The binder covers a long stretch of a dTTP/UTP pyrophosphatase from Oscillospiraceae. That surface runs from an exposed strand and its charged neighbors, past a helix near the N-terminus, to a patch where a loop meets a tyrosine and several alanines. All structures and outcomes here come from a computed model, so they are plausible but untested.

The target sequence: MELILASGSPRRRQLLELYIKDFTVCASDFDEKAVQADTPEQLVEALARGKCLAVAGDHPDCLVVGSDTVVEVDGQVLGKPQDAEDAKRMLRALSGRTHAVHTGVCVSGGGRTESFVDSCKVRFFPLDEEEIERYTATAEPYDKAGAYAIQGRAALWLDRLEGDYYTIMGLPISRTARLIASFLAEKGGKR

The starting design, an 86-residue minibinder: HETRAQRKFRISLKAGRKELKKTLKTLKRAGFSPEQLREYLEEQVLINAEIQPRSFKELMDEGYTYEEAYEELYDSFEEVLEEVLQ

Here is the predicted structure of the unmutated complex.
Amino acid sequence: MELILASGSPRRRQLLELYIKDFTVCASDFDEKAVQADTPEQLVEALARGKCLAVAGDHPDCLVVGSDTVVEVDGQVLGKPQDAEDAKRMLRALSGRTHAVHTGVCVSGGGRTESFVDSCKVRFFPLDEEEIERYTATAEPYDKAGAYAIQGRAALWLDRLEGDYYTIMGLPISRTARLIASFLAEKGGKR
Amino acid sequence: HETRAQRKFRISLKAGRKELKKTLKTLKRAGFSPEQLREYLEEQVLINAEIQPRSFKELMDEGYTYEEAYEELYDSFEEVLEEVLQ
């Protein structure tokens, strides 16, 4: 059974390779803007399921893994910034505070679909305007939810975290690998 | 005929082009120059080449040189930059 990662994210590809090296990367035209949910956790799980199932529909004999990540502060979801001023706005909202990062994961194959959400709390030190200006002058913020990459220069802002670091990077690989393994055990004909 | 390795590579390029295009448009709106957009593209090519050593290895097992695989990745991503700069 062929494994597909339904994400164009280099970070998710890198993380999945810790577990399985032989997979295909594929993205779909899933309409993320149409998804409605009552909580950030429900939103991110619905987005992960949507990405996963859209690709699975085009590849019925494959095992598909989809994922989505949102950053949340005070119940407000922060997406990818639209420009430099939007990036600065997001970073000011995160400065000196605890926020949450939520990553949804969905696996689909063999008529089975399962998903979960993993969440990590992240506290930043207070950020001054000079740090925000320097950071938003780089390209790093502009393809990241919340305008930051914890594995990049934003590591210098981390006061503490509670949870799985890899959820912040975009894929909770230990739980994801266990879920994938349960699907592979079924497809291996051991049932 | 397209081999399994070639198909995997082509599909991954399509996914990578989609992500690159979204980010290049955002960088343009953020005021980055065409030269800075090209620098970003070149960084993304390197990242994608480094995180796909298995895909490149599979292509090379079929007779591609590393340089041929890299050039295909680069050319595919450069088309996206040309679209954004228009």
């Amino acid at each position: 059974m062929e494994l597909i990662l339904a994400s164009g994210s280099p970070r998710r590809r890198q993380l999945l390779e810790l577990y399985i090296k032989d997979f295909t990367v594929c993205a779909s035209d899933f309409d993320e803007k149409a998804v409605q949910a009552d909580t950030p956790e429900q939103l991110v799980e619905a987005l992960a399921r949507g990405k996963c199932l859209a690709v699975a529909g085009d590849h019925p004999d494959c095992l598909v893994v989809g994922s989505d990540t949102v950053v949340e502060v005070d119940g407000q979801v922060l997406g990818k910034p639209q420009d430099a001023e939007d990036a600065k706005r997001m970073l000011r909202a995160l400065s000196g505070r605890t926020h949450a990062v939520h990553t949804g994961v969905c696996v689909s194959g063999g008529g089975r679909t399962e998903s979960f959400v993993d969440s990590c709390k992240v506290r930043f030190f207070p950020l001054d305007e000079e740090e925000i200006e320097r950071y938003t002058a780089t390209a790093e913020p502009y393809d990241k939810a919340g305008a930051y990459a914890i594995q990049g220069r934003a590591a210098l802002w981390l006061d503490r975290l509670e949870g799985d670091y890899y959820t912040i990077m975009g894929l909770p690989i230990s739980r994801t690998a266990r879920l994938i393994a349960s699907f592979l055990a079924e497809k291996g004909g051991k049932r | 005929h397209e081999t399994r390795a070639q198909r995997k590579f082509r599909i991954s390029l399509k996914a990578g082009r989609k992500e690159l295009k979204k980010t290049l448009k955002t960088l343009k709106r953020a005021g980055f120059s065409p030269e800075q957009l090209r620098e970003y593209l070149e960084e993304q090519v390197l990242i994608n080449a480094e995180i796909q050593p298995r895909s490149f290895k599979e292509l090379m097992d079929e007779g591609y040189t590393y340089e041929e695989a890299y050039e295909e990745l680069y050319d595919s991503f450069e088309e996206v930059l040309e679209e954004v700069l228009q």

Each round edits the running best, initially the starting design, and is compared with it. Edited residues always belong to the binder, and the partners they contact belong to the target.

## Round 1: Ala30 and Phe32

With Ala30 to Phe and Phe32 to Val, predicted binding is much weaker. Ala30, on the first helix, rests against the target's Asp83, Ala84 and Tyr142, while Phe32, in the following loop, covers Ala137, Thr138, Ala139 and Tyr142. The variant has no reliable docked structure, so crowding at 30 and lost coverage at 32 are only possible explanations.

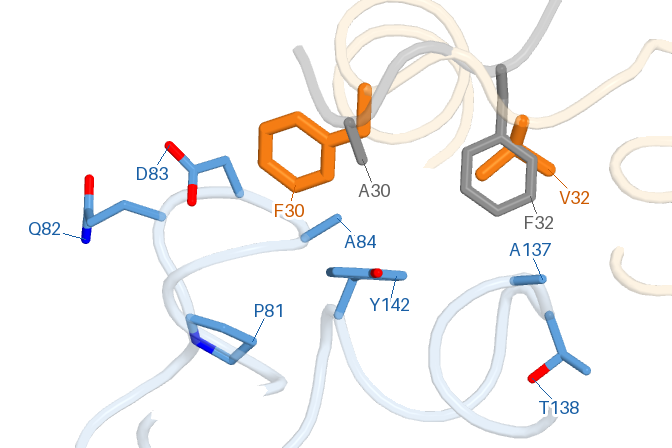
Ala30 to Phe and Phe32 to Val near the target's Asp83, Ala84 and Tyr142, with old side chains gray, new ones orange and target residues blue. Here and below, any dashes link polar atoms that lie close in one sampled model; the text counts only contacts that most of the models share.

## Round 2: Arg7 and Ser12

Arg7 to Tyr and Ser12 to His, both on the first helix, leave predicted binding about the same. Position 7 gives up a salt bridge with Glu2 and merely grazes His59, while His12 gains a hydrogen bond to Arg13. The two may offset each other, and neither is kept.

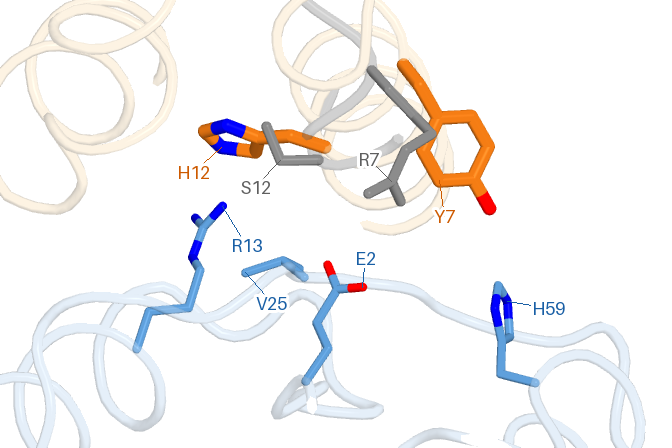
Ser12 to His and Arg7 to Tyr with the target's Glu2, Arg13, Val25 and His59.

## Round 3: Arg29 and Tyr40

Arg29 to Glu with Tyr40 to Met is predicted to weaken binding sharply. Arg29, late in the first helix, hydrogen-bonds to Gln82, including its backbone. Tyr40, on the second helix, lies against Ala139 and hydrogen-bonds to Asp143. The variant cannot be placed with confidence, but an acid near the target's Asp83 might be repelled, and methionine lacks tyrosine's hydroxyl.

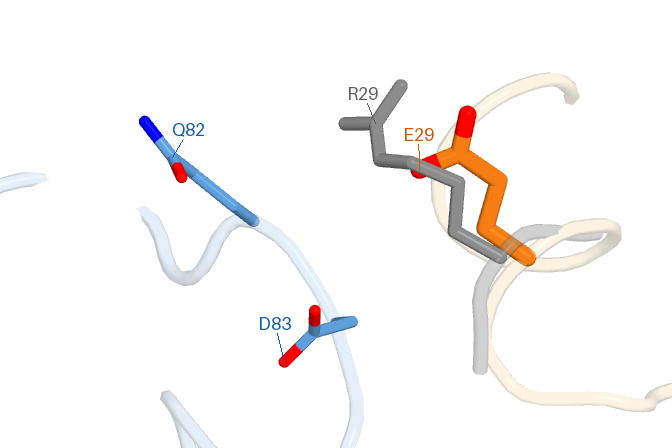
Arg29 to Glu beside the target's Gln82 and Asp83.

## Round 4: Glu19 and Phe32

Together, Glu19 to Tyr and Phe32 to Asn are computed to be highly unfavorable. Tyr19, on the first helix, trades a salt bridge with Lys80 for wider packing and hydrogen bonds to Arg11 and Asp143. The small, polar Asn32 only skims the patch that phenylalanine covered. The new contacts apparently cannot repay those losses.

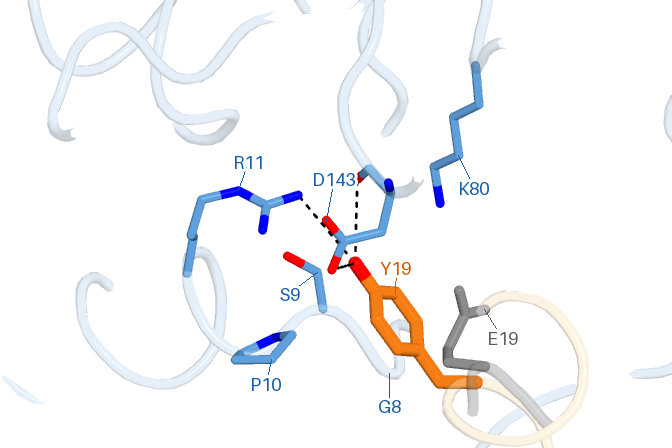
Glu19 to Tyr among the target's Pro10, Arg11, Lys80 and Asp143.

## Round 5: Thr26 and Phe32

Predicted binding is weaker after Thr26 to Ser and Phe32 to Met. Ser26, on the first helix, stays against Tyr142 but exchanges packing on Gln82 for a hydrogen bond to the Pro81 backbone. Met32 reaches the same residues as phenylalanine, so the contacts offer no clear explanation, though a flexible chain may fit less snugly than a ring.

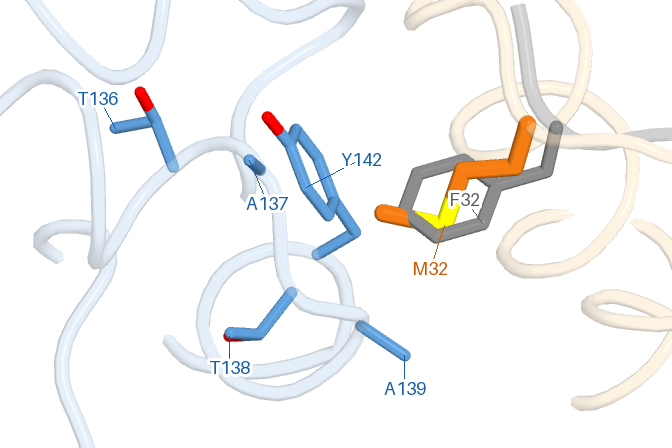
Phe32 to Met against the target's Ala137, Thr138, Ala139 and Tyr142.

## Round 6: Arg29 and Ile51

Arg29 to Thr and Ile51 to Trp are predicted to impair binding. The short Thr29 loses the hydrogen bonds to Gln82. On the second helix, Ile51 sits against Pro10 and Arg13, whereas the bulky tryptophan meets Pro10, Arg11 and Gln14. Losing either the Gln82 bonds or the Arg13 packing could be responsible.

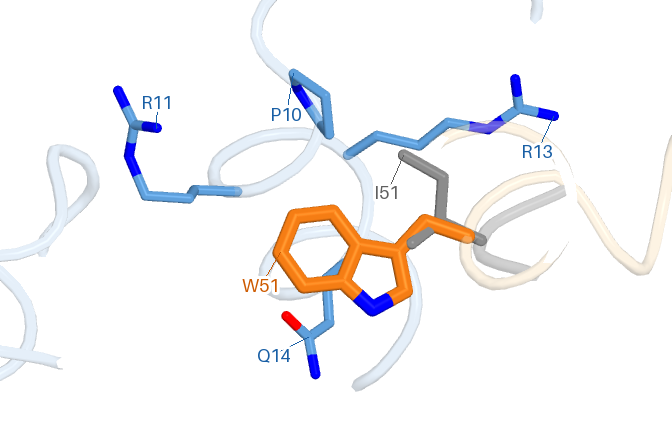
Ile51 to Trp by the target's Pro10, Arg11, Arg13 and Gln14.

## Round 7: Leu27 and Arg29

Leu27 to Ala plus Arg29 to Lys is predicted to destabilize the complex greatly. Leu27, on the first helix, presses against Ala139 and Tyr142, a nonpolar contact that alanine seems too short to hold. Lys29 keeps the positive charge and touches Asp83, but misses the Gln82 hydrogen bonds.

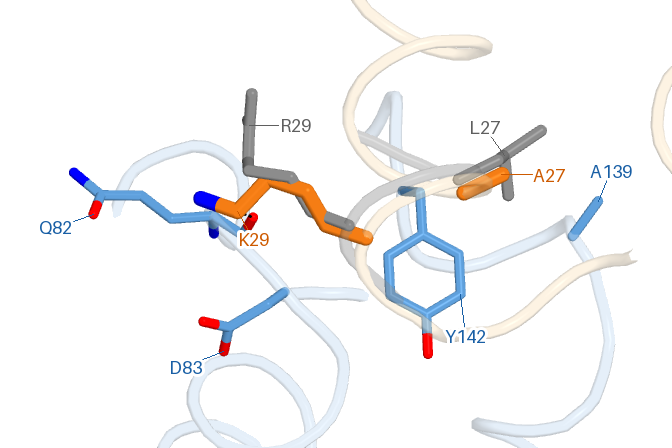
Arg29 to Lys and Leu27 to Ala with the target's Gln82, Asp83, Ala139 and Tyr142.

## Round 8: Lys18 and Tyr40

Lys18 to Met and Tyr40 to Lys make predicted binding far weaker. On the first helix, Lys18 forms a salt bridge with Asp29 and a hydrogen bond to the Ser28 backbone, while uncharged methionine just leans on Ala27. Lys40 pairs with Asp143, but leaves Ala139 and approaches the target's Lys144, where like charges may undercut the new salt bridge.

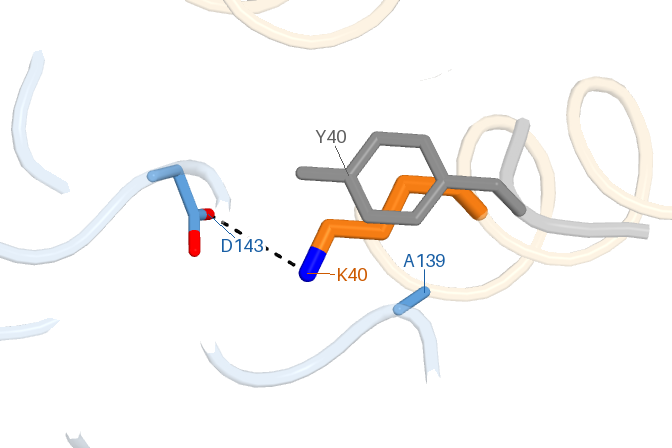
Tyr40 to Lys near the target's Ala139 and Asp143.

## Round 9: Arg29 and Phe32

Arg29 to Tyr with Phe32 to Trp is computed to be strongly unfavorable. No trustworthy arrangement of the complex emerges, so the new contacts are unknown. Tryptophan may be too large for phenylalanine's spot, or the loss of arginine may dominate.

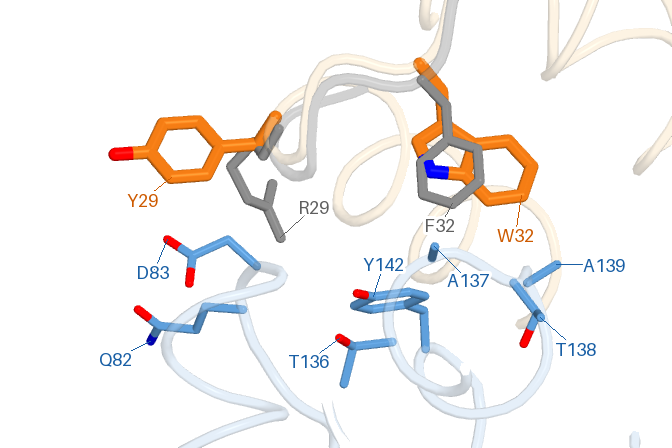
Phe32 to Trp and Arg29 to Tyr around the target's Gln82, Asp83, Ala139 and Tyr142.

## Round 10: Glu19 and Arg29

After Glu19 to Lys and Arg29 to Tyr, predicted binding is much weaker. Lys19 finds no lasting partner, plausibly because it brings a positive charge toward Lys80, which glutamate attracted. Tyr29 only brushes Asp83. The binder also shifts, losing packing on the target's Cys26, Ala139 and Arg13.

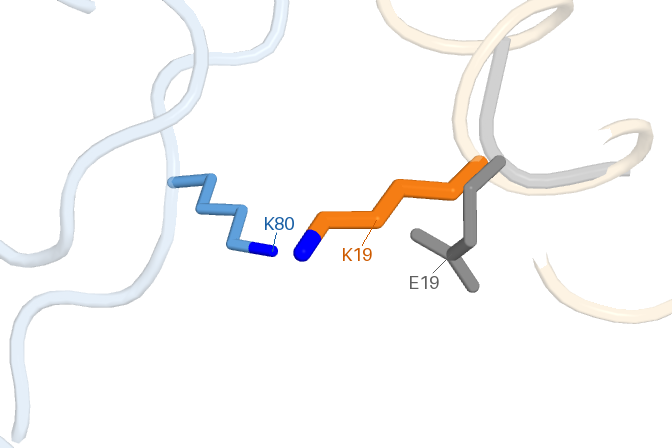
Glu19 to Lys near the target's Lys80, with the old binder overlaid on the new pose.

## Round 11: Lys8 and Gln52

Lys8 to Thr and Gln52 to Thr have little net effect on predicted binding. On the first helix, position 8 swaps its salt bridge with Asp22 for packing on His59. On the second, position 52 lets go of Arg13. The binder moves and makes other contacts, including a salt bridge from its Arg7 to the target's Asp58, which may compensate. The starting design remains the running best.

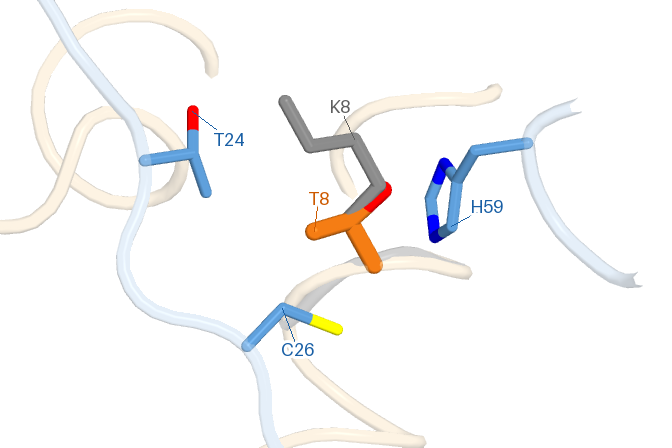
Lys8 to Thr with the target's Thr24, Cys26 and His59, the old binder overlaid on the new pose.

## Round 12: Thr26 and Ile51

Thr26 to Met and Ile51 to Asn are predicted to impair binding severely. The longer Met26 keeps Tyr142 but contacts Lys80 instead of Gln82. Polar Asn51 has only glancing contact where isoleucine met Pro10 and Arg13, suggesting that this position benefits from nonpolar packing.

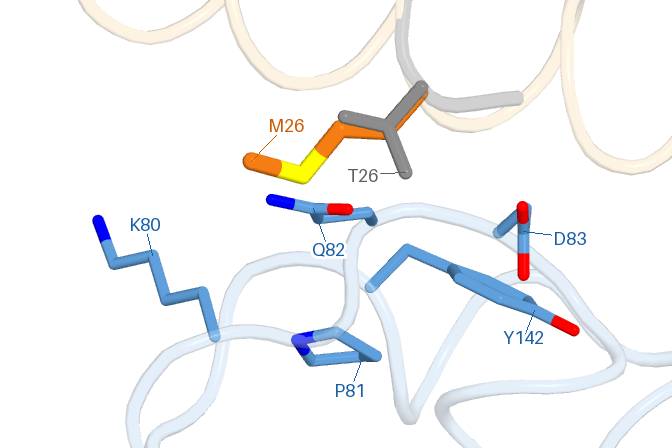
Thr26 to Met beside the target's Lys80, Gln82 and Tyr142.

## Round 13: Arg17 and Arg54

Arg17 to Gln and Arg54 to Tyr are predicted to strengthen binding. Position 17, on the first helix, has no stable partner before or after. On the second helix, Arg54 only grazes Lys21, whereas Tyr54 lies against Arg13. Removing positive charge near these basic residues may help, though neither edit is tested alone.

Elsewhere, the binder's Ser12 gains a hydrogen bond to the target's Val25 backbone, and its Tyr40 loses the one to Asp143. Both edits enter the running best.

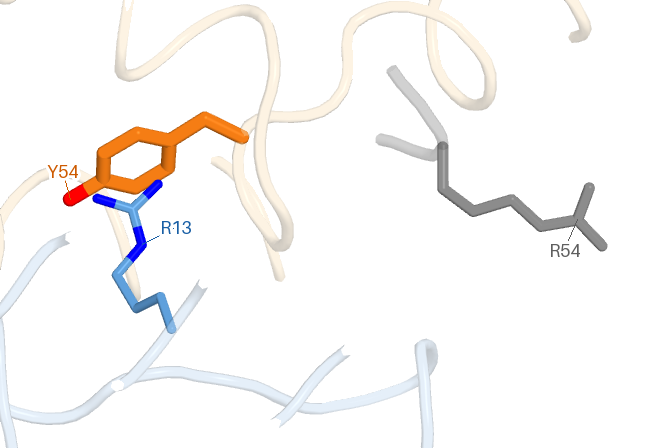
Arg54 to Tyr by the target's Arg13, with the old binder overlaid on the new pose.

## Round 14: Arg29 and Ala30

Arg29 to Tyr with Ala30 to Gln is predicted to destabilize the complex markedly. Tyr29 rests on Asp83 without arginine's hydrogen bond to the Gln82 backbone. Gln30 keeps alanine's partners and adds a hydrogen bond to the Ala84 backbone. However, the binder's Thr26 loses Gln82 and its Phe32 loses Ala137, hinting that the new side chains disturb their neighbors' fit.

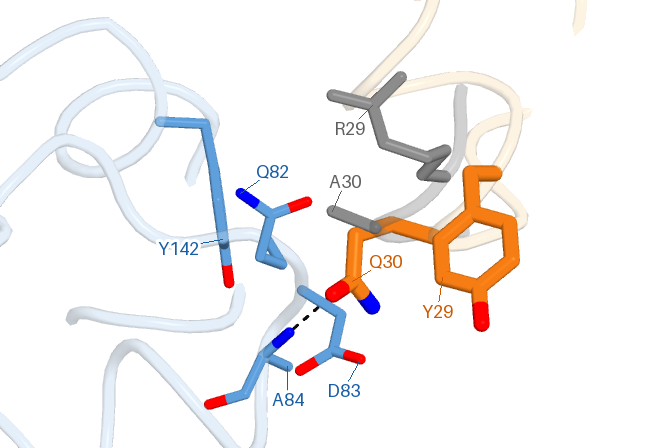
Ala30 to Gln and Arg29 to Tyr with the target's Gln82, Asp83, Ala84 and Tyr142.

## Round 15: Ile51 and Pro53

With Ile51 to Val and Pro53 to Ser, both on the second helix, predicted binding is stronger. Val51 keeps packing on Arg13 and Gln14 but leaves Pro10. Ser53 gives up proline's contacts with Arg13, Phe23 and Val25. Meanwhile, the binder's Gln52 packs on Arg13 and hydrogen-bonds to it through the side chain instead of the backbone, and its Ile11 regains the target's Cys26.

The edited residues touch less than before, so the benefit may be indirect, perhaps because removing a rigid proline lets the helix settle. Both edits are kept.

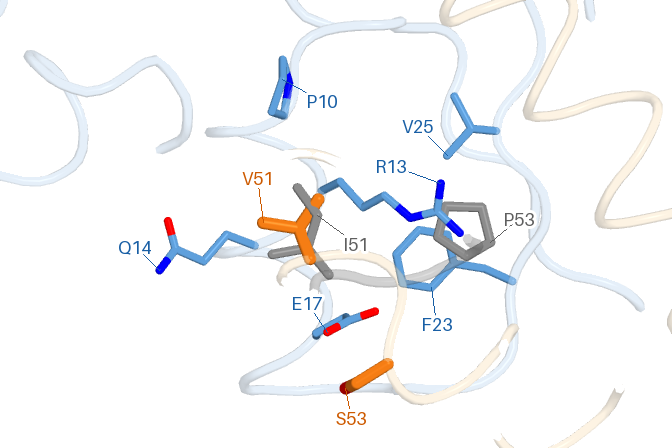
Ile51 to Val and Pro53 to Ser near the target's Pro10, Arg13, Gln14, Phe23 and Val25.

## The resulting design

The best design overall carries Arg17 to Gln, Ile51 to Val, Pro53 to Ser and Arg54 to Tyr. Its interface is modelled with confidence, and its predicted binding is much stronger than that of the starting design.

Its sequence: HETRAQRKFRISLKAGQKELKKTLKTLKRAGFSPEQLREYLEEQVLINAEVQSYSFKELMDEGYTYEEAYEELYDSFEEVLEEVLQ

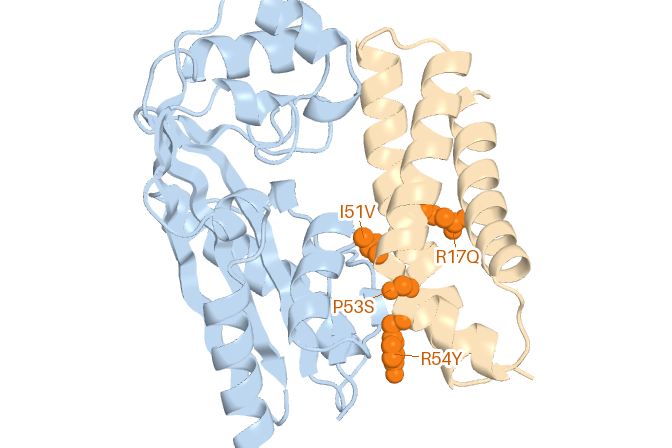
The final complex, with the target pale blue, the binder pale orange and side chains that differ from the start as orange spheres.

## What this target wants

Since edits always come in pairs, lessons about single positions are inferences. Around the target's Tyr142, the predictions favor closely fitted packing from the binder's Thr26, Leu27, Ala30 and Phe32, with Tyr40 on nearby Ala139 and Arg29 bonding to the Gln82 backbone. Every pair that alters one of these weakens predicted binding, even with conservative replacements.

Along the first helix, the predictions favor complementary charges, with Lys18 facing the target's Asp29 and Glu19 facing its Lys80. The binder's Ile11 and Ala15 supply nonpolar contact with the target's strand, while the salt bridges at positions 7 and 8 look more negotiable.

Near the target's Arg13, the predictions favor a modest branched, nonpolar side chain at 51, serine over proline at 53, and tyrosine over arginine at 54, where the ring ends up against Lys21 and Asp22. The binder's Gln52 and Ser55 provide hydrogen bonds to Arg13.

The changes to avoid, by these predictions, are resizing the side chains around Tyr142, replacing Arg29, neutralizing or reversing the charges at 18 and 19, and putting a very bulky or polar residue at 51.